A nanobody against Gluconobacter Cas2

The starting design was a nanobody of 123 residues, and it had no reliably predicted way of sitting on its target, the CRISPR-associated endonuclease Cas2 from Gluconobacter. Nothing here was measured: every structure and every effect on binding came from a model.

The target sequence: MTSWIVSYDLRNAEGSQDYQPLWDYLKAHGAHRVQKSLWFLASPLSAKDLTKMLQSLIHPKDRILVAELVTNSWWVNAMPGTNDWVKANPPSR

The starting nanobody: QVQLQESGGGLVQAGGSLRLSCTASGRIKRIYLMGWFRQAPGKEREFVATVNWIRGRTDYADSVKGRFTISRDNAKNTVYLQMNSLKPEDTAVYYCAALVVLASPTGRARMYWGQGTQVTVSS

Backbone model:
Amino acid sequence: MTSWIVSYDLRNAEGSQDYQPLWDYLKAHGAHRVQKSLWFLASPLSAKDLTKMLQSLIHPKDRILVAELVTNSWWVNAMPGTNDWVKANPPSR
Amino acid sequence: QVQLQESGGGLVQAGGSLRLSCTASGRIKRIYLMGWFRQAPGKEREFVATVNWIRGRTDYADSVKGRFTISRDNAKNTVYLQMNSLKPEDTAVYYCAALVVLASPTGRARMYWGQGTQVTVSS
Repeated sequence: MTSWIVSYDLRNAEGSQDYQPLWDYLKAHGAHRVQKSLWFLASPLSAKDLTKMLQSLIHPKDRILVAELVTNSWWVNAMPGTNDWVKANPPSR
Repeated sequence: QVQLQESGGGLVQAGGSLRLSCTASGRIKRIYLMGWFRQAPGKEREFVATVNWIRGRTDYADSVKGRFTISRDNAKNTVYLQMNSLKPEDTAVYYCAALVVLASPTGRARMYWGQGTQVTVSS
């Protein structure tokens, strides 16, 4: 299990994309929303594989970034529950 | 509860072809996505291919593009992986994966995994 930072910019150029699959995936897998468009997520998938899987749930022109959350990380005024989430899903390095 | 039943694995010579199938059954309200991952001995599980269940959009790992084709039969809740031009490097346990909304009050989507099917490519 690796702790990931997932960030997106949902542009939905045609206005027809249903994002419910993305929200459902994130919530069902215990992801924690840290900022408006940024989540922490624990997953056994690599960054590349997690990105490709998540990309299949959003519009082809939307932006998505997946990066490893490491111990040398810091935040200010994150949404409530961020510190508890990190305690439960600590960085591996 | 959702069950993923895989079939079609086996032993094949390099250059050969194999077709995997996976059927989702159980208390399913909706399938969002189905796909395949694989794990070789001593390696991490890796993405192979997915198909978006509603729109049919497919995505592939670079290592299999042009050789593997994912397809779906929505009526049978079944995903297929046609594997052509197989290489010894394709030897792995192949896992079916599905993002499914259960027919339950919660209505949340969860990722389900099959037990895996062995694919062995001999040289």

Residues were numbered sequentially along each chain, without an antibody numbering scheme. Each variant was made from the best design so far, the current lead, and compared with it.

The A109→K variant, in the binder's CDR3, was set against the starting design, and its predicted binding was inferior. A small side chain had become long and positively charged, but neither design settled into a trustworthy position, so contacts could not explain the result.

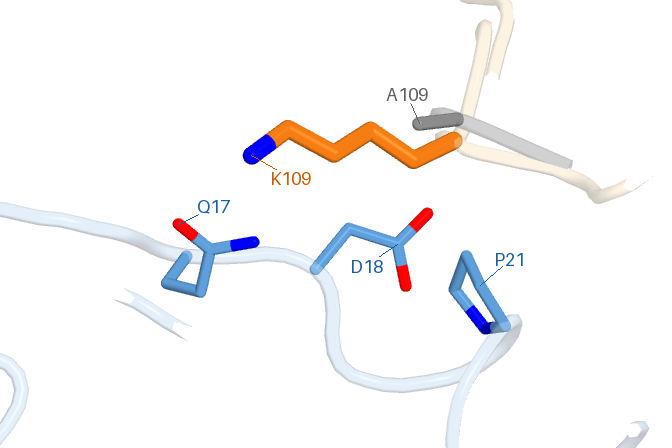
A109→K near target Q17, D18 and P21, with the old binder laid onto the new pose, the old side chain gray, the new one orange and target residues blue. Throughout, dashed lines are the polar contacts of just the one model drawn; a bond that most other predictions lack is treated as absent in the text.

In the model, R57→I in CDR2 appeared to leave the binder worse at binding. It traded a flexible hydrogen-bond donor for a branched hydrocarbon, and the placement remained uncertain.

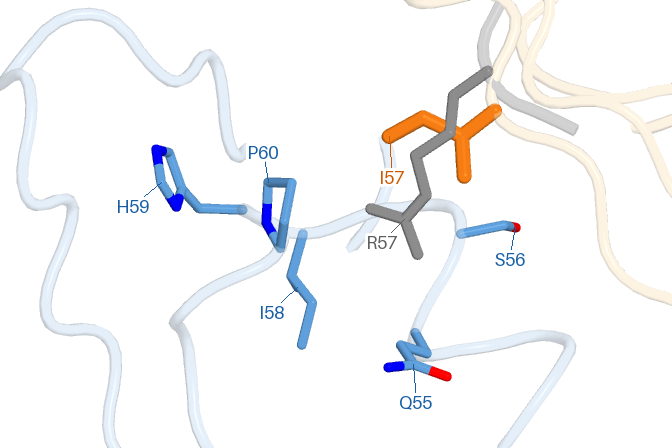
R57→I with target Q55, S56, I58, H59 and P60.

By prediction, N52→T, also in CDR2, probably impaired recognition of the target. Threonine kept some polarity with a shorter reach, but again there was no dependable interface to interpret.

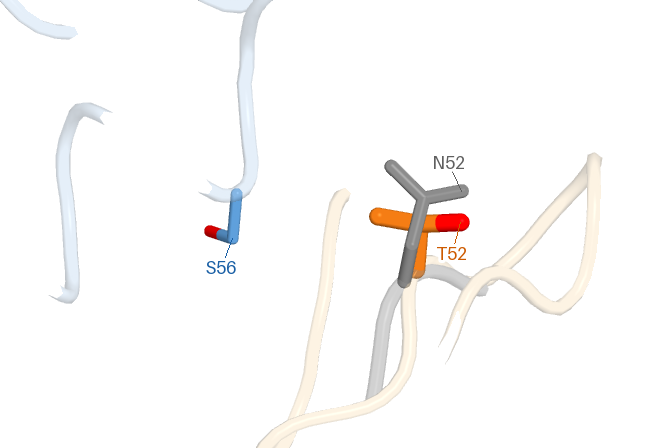
N52→T with target S56.

Introducing A109→P into the binder lowered its predicted affinity. Proline restricts the backbone and removes its amide hydrogen, though with the complex still unresolved, the cause was unknown. The starting design remained the current lead.

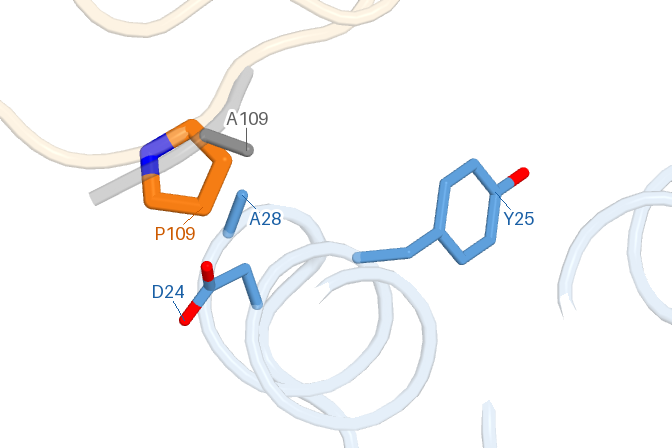
A109→P with target D24, Y25 and A28.

The D59→N variant, in CDR2, proved far superior in computed binding. The nanobody now took up a well-defined position, with its N59 hydrogen-bonded to the backbone of target K52 and to target Q55. Asparagine is nearly the shape of aspartate, but it is neutral and can donate hydrogen bonds. A charged carboxylate had plausibly been costly to bury against this helix. The substitution was carried forward.

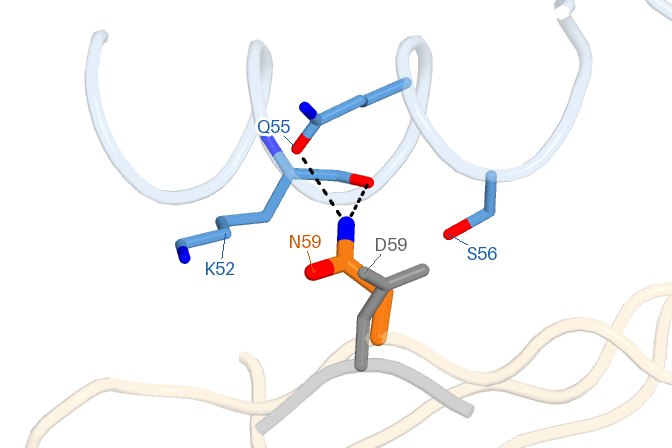
D59→N with target K52, Q55 and S56.

Y32→H in CDR1 appeared to make the binder better at binding in the model. Like the tyrosine, histidine lay against target P21 and D24 and hydrogen-bonded to D24, while the binder's L99 lost contact with target L57. Those contacts did not explain the gain, although a smaller polar ring may have fitted more comfortably. This variant became the current lead.

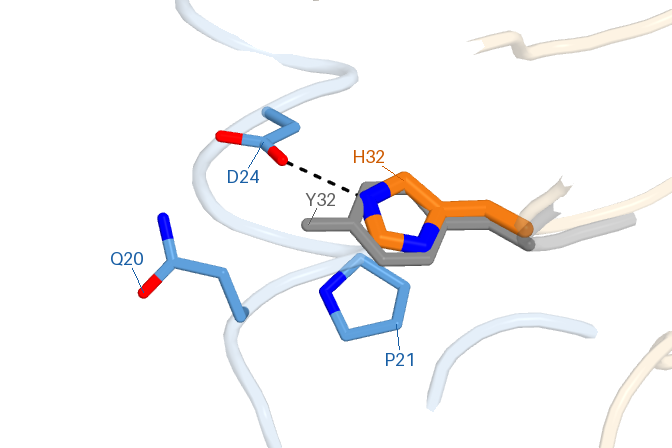
Y32→H with target Q20, P21 and D24.

According to the model, M111→K in CDR3 probably impaired recognition severely. The methionine had rested against target H29 and M53, and with lysine the complex was no longer well defined. The likely problem was a charge placed where a nonpolar chain had been sheltered.

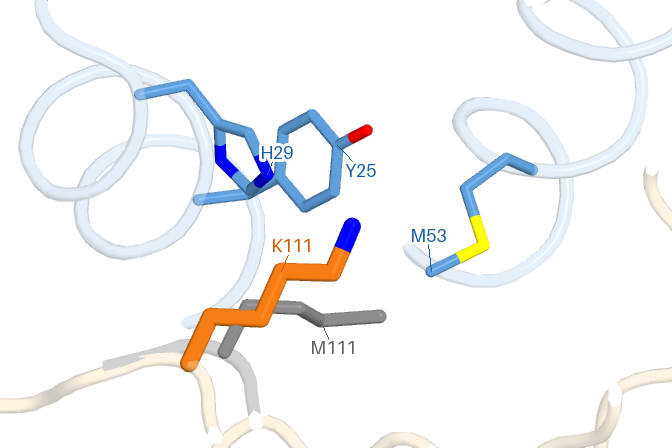
M111→K with target Y25, H29 and M53.

Introducing R110→K, next door in CDR3, kept the predicted affinity about the same. Both side chains only grazed target A28, and both were positively charged, so little seemed to depend on the choice. The current lead kept its arginine.

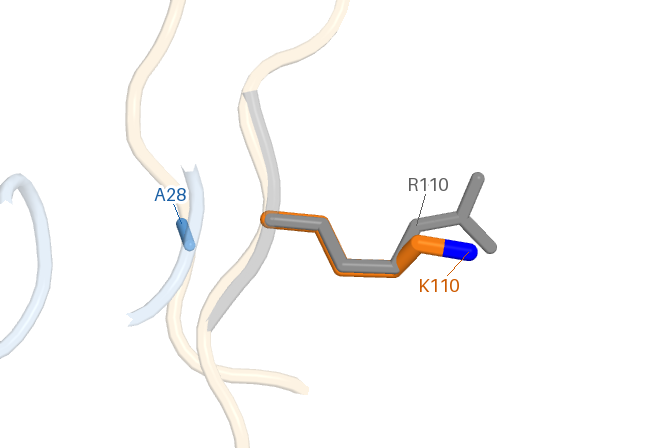
R110→K with target A28.

The N59→A variant was essentially indistinguishable from the current lead in predicted binding. Alanine gave up both hydrogen bonds and simply leaned on target K52. Elsewhere, binder L33, T50 and R57 gained contacts with target Y25, M53 and S56, respectively. Binder F37 lost target M53, and binder F47 lost its contact with target K52 and its backbone hydrogen bond to target D49.

Since alanine did about as well, the earlier gain at this position probably owed more to removing aspartate than to asparagine's hydrogen bonds. N59 stayed in the current lead.

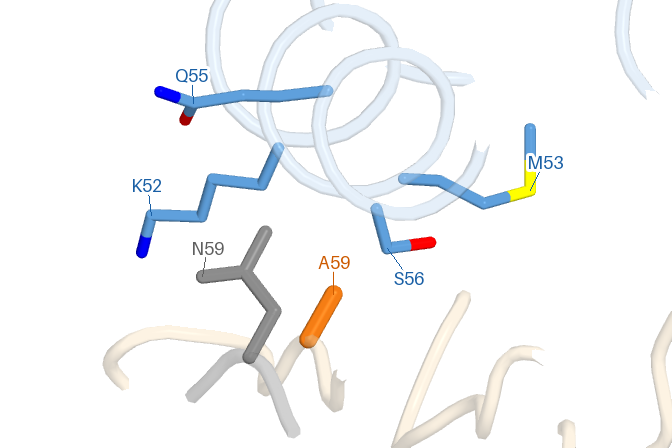
N59→A with target K52, M53, Q55 and S56.

In the model, R55→K in CDR2 left the binder no better or worse at binding. Arginine had hydrogen-bonded to the backbone of target S16, whereas lysine merely brushed target Q17. That peripheral bond apparently contributed little, and the substitution was not kept.

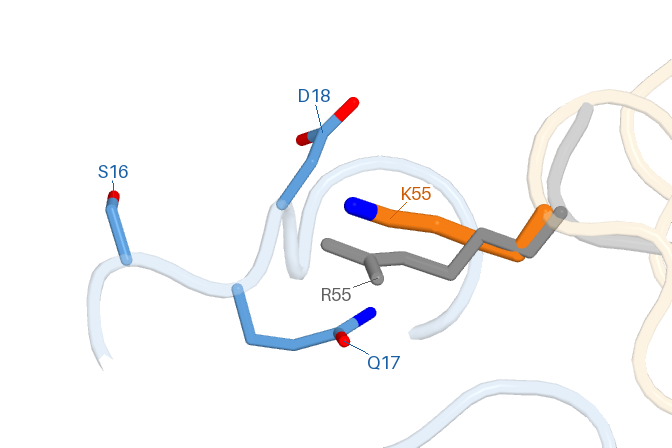
R55→K with target S16, Q17 and D18.

By the model's account, L99→I in CDR3 probably did great harm to recognition. Leucine had touched target Y25, and isoleucine reached M53 and L57 as well. Binder F37 shifted from target L45 to D49, while binder M111 and W113 picked up target Y25 and L45, respectively. However, binder Y60 lost its backbone hydrogen bond to target K52, and binder D62 lost its salt bridge to target K48.

Isoleucine branches closer to the backbone than leucine, which may have pushed the interface out of alignment. Touching more of the target had not made a better design.

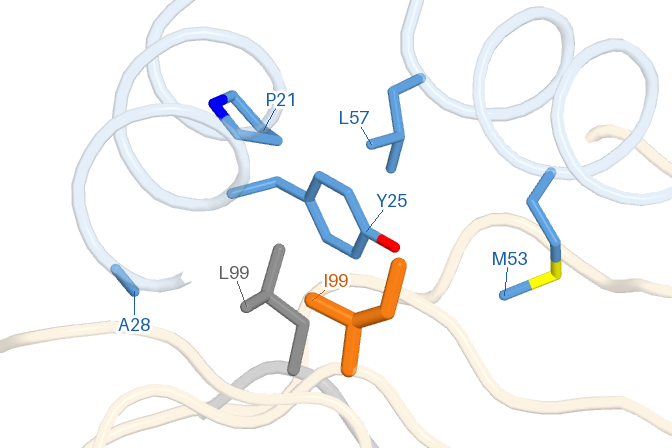
L99→I with target P21, Y25, A28, M53 and L57.

Introducing A109→L sharply lowered the predicted affinity. The binder's alanine had sat against target D24, and with leucine the model could no longer place the nanobody reliably. This suggested little room for a bulky side chain there.

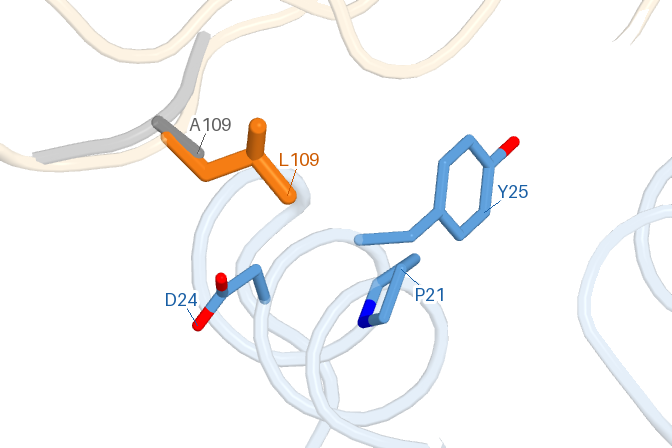
A109→L with target P21, D24 and Y25.

The A109→V variant, set against the current lead, was far inferior in computed binding. Valine still touched target D24, but binder R57 lost its hydrogen bond to the backbone of target I58. Even two extra methyl groups may have been enough to shift the binder, with consequences in another loop.

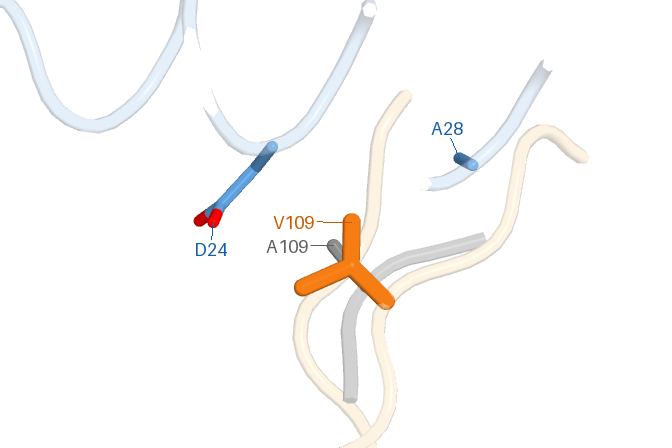
A109→V with target D24 and A28.

In the model, H32→F appeared to leave the binder much worse at binding. Histidine had lain against target P21 and D24, and with phenylalanine no clear binding position remained. Tyrosine and histidine had both hydrogen-bonded to D24, which phenylalanine's ring cannot do. The inference was that this position needed a polar partner for the target's carboxylate.

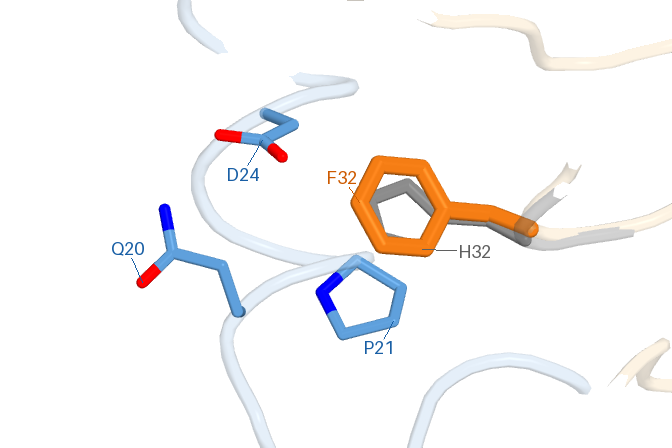
H32→F with target Q20, P21 and D24.

By prediction, L99→F probably enhanced recognition of the target. Where leucine had touched only target Y25, phenylalanine spread across D24, Y25 and A28. Binder N59 added a hydrogen bond to target S56, and binder M111 moved from target H29 and M53 to Y25. The salt bridge from binder D62 to target K48 was lost, as it had been with isoleucine, so that loss alone was unlikely to explain the isoleucine result.

A flat ring, which like leucine does not branch at its first carbon, seemed to suit the face of this helix. This variant became the current lead.

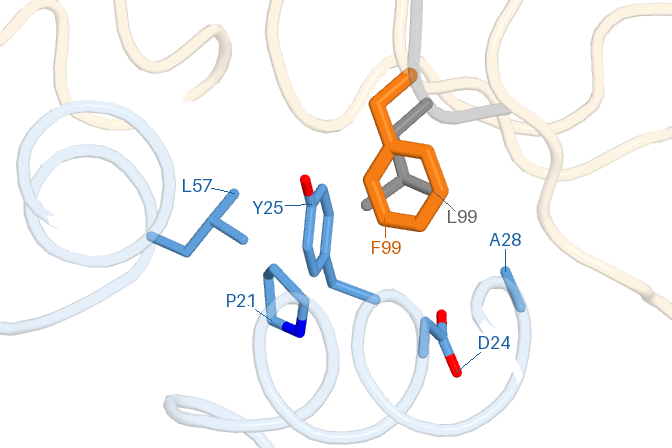
L99→F with target P21, D24, Y25, A28 and L57.

Introducing L33→H in CDR1 greatly lowered the predicted affinity. Leucine had nestled against target M53, S56 and L57, and with histidine the binder's position became uncertain. A rigid polar ring was probably a poor match for that largely hydrophobic patch.

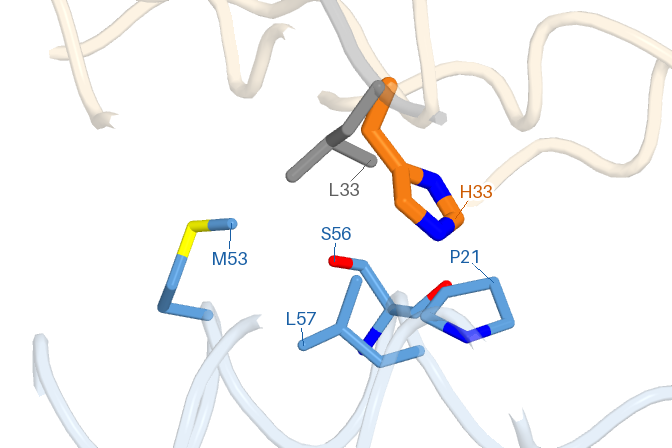
L33→H with target P21, M53, S56 and L57.

The A109→V variant was made again, now with F99 in the binder, and its predicted binding was inferior to that of the current lead. Alanine and valine both touched target D24, so the contacts offered no explanation. The result did fit a preference for a small residue, since every replacement tried at this position had fared worse than alanine.

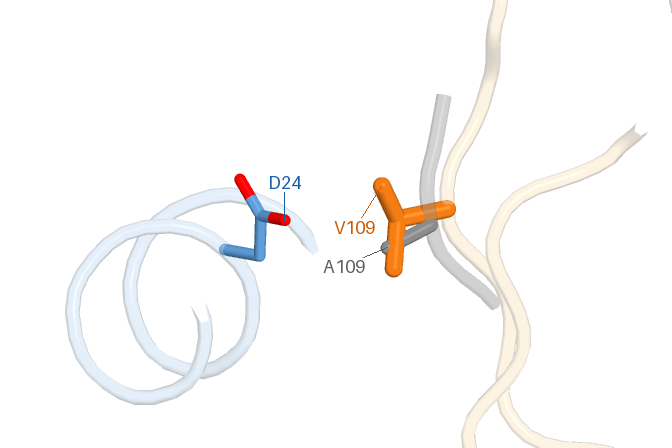
A109→V with target D24.

The best design overall carried D59→N, Y32→H and L99→F. It was predicted to bind far better than the starting nanobody, through an interface modelled with confidence.

Its sequence: QVQLQESGGGLVQAGGSLRLSCTASGRIKRIHLMGWFRQAPGKEREFVATVNWIRGRTNYADSVKGRFTISRDNAKNTVYLQMNSLKPEDTAVYYCAAFVVLASPTGRARMYWGQGTQVTVSS

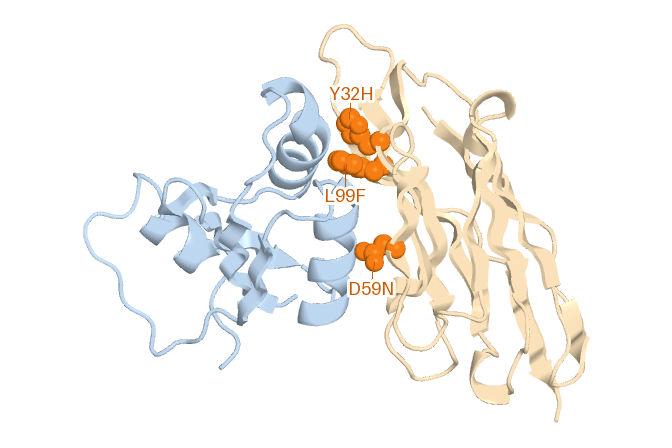
The whole final complex, with the target pale blue, the binder pale orange and the side chains that differ from the start as orange spheres.

So what did this target want from a binder? The predictions favored covering two helical stretches. On the one bearing target P21, D24, Y25 and A28, they favored a hydrogen-bonding ring at binder position 32, with histidine the best of those tried. They also favored phenylalanine at 99, a small alanine at 109 and a nonpolar methionine at 111.

On the stretch from target D49 to L57, they favored hydrophobic leucine at binder position 33 and a neutral residue at 59, where asparagine and alanine both served. Binder T50 and N52 hydrogen-bonded to target S56, and binder R57 reached the adjoining loop at target I58 and P60. The framework took part too, with F37 and F47 against target M53, and Y60 and D62 engaging target K52, although no substitution tested those four.

At the edges, binder positions 55 and 110 accepted either arginine or lysine. Elsewhere, the predictions argued against aspartate at 59, lysine at 111, histidine at 33, phenylalanine at 32, isoleucine at 99 and anything bulkier than alanine at 109, and, on weaker structural evidence, against isoleucine at 57 and threonine at 52.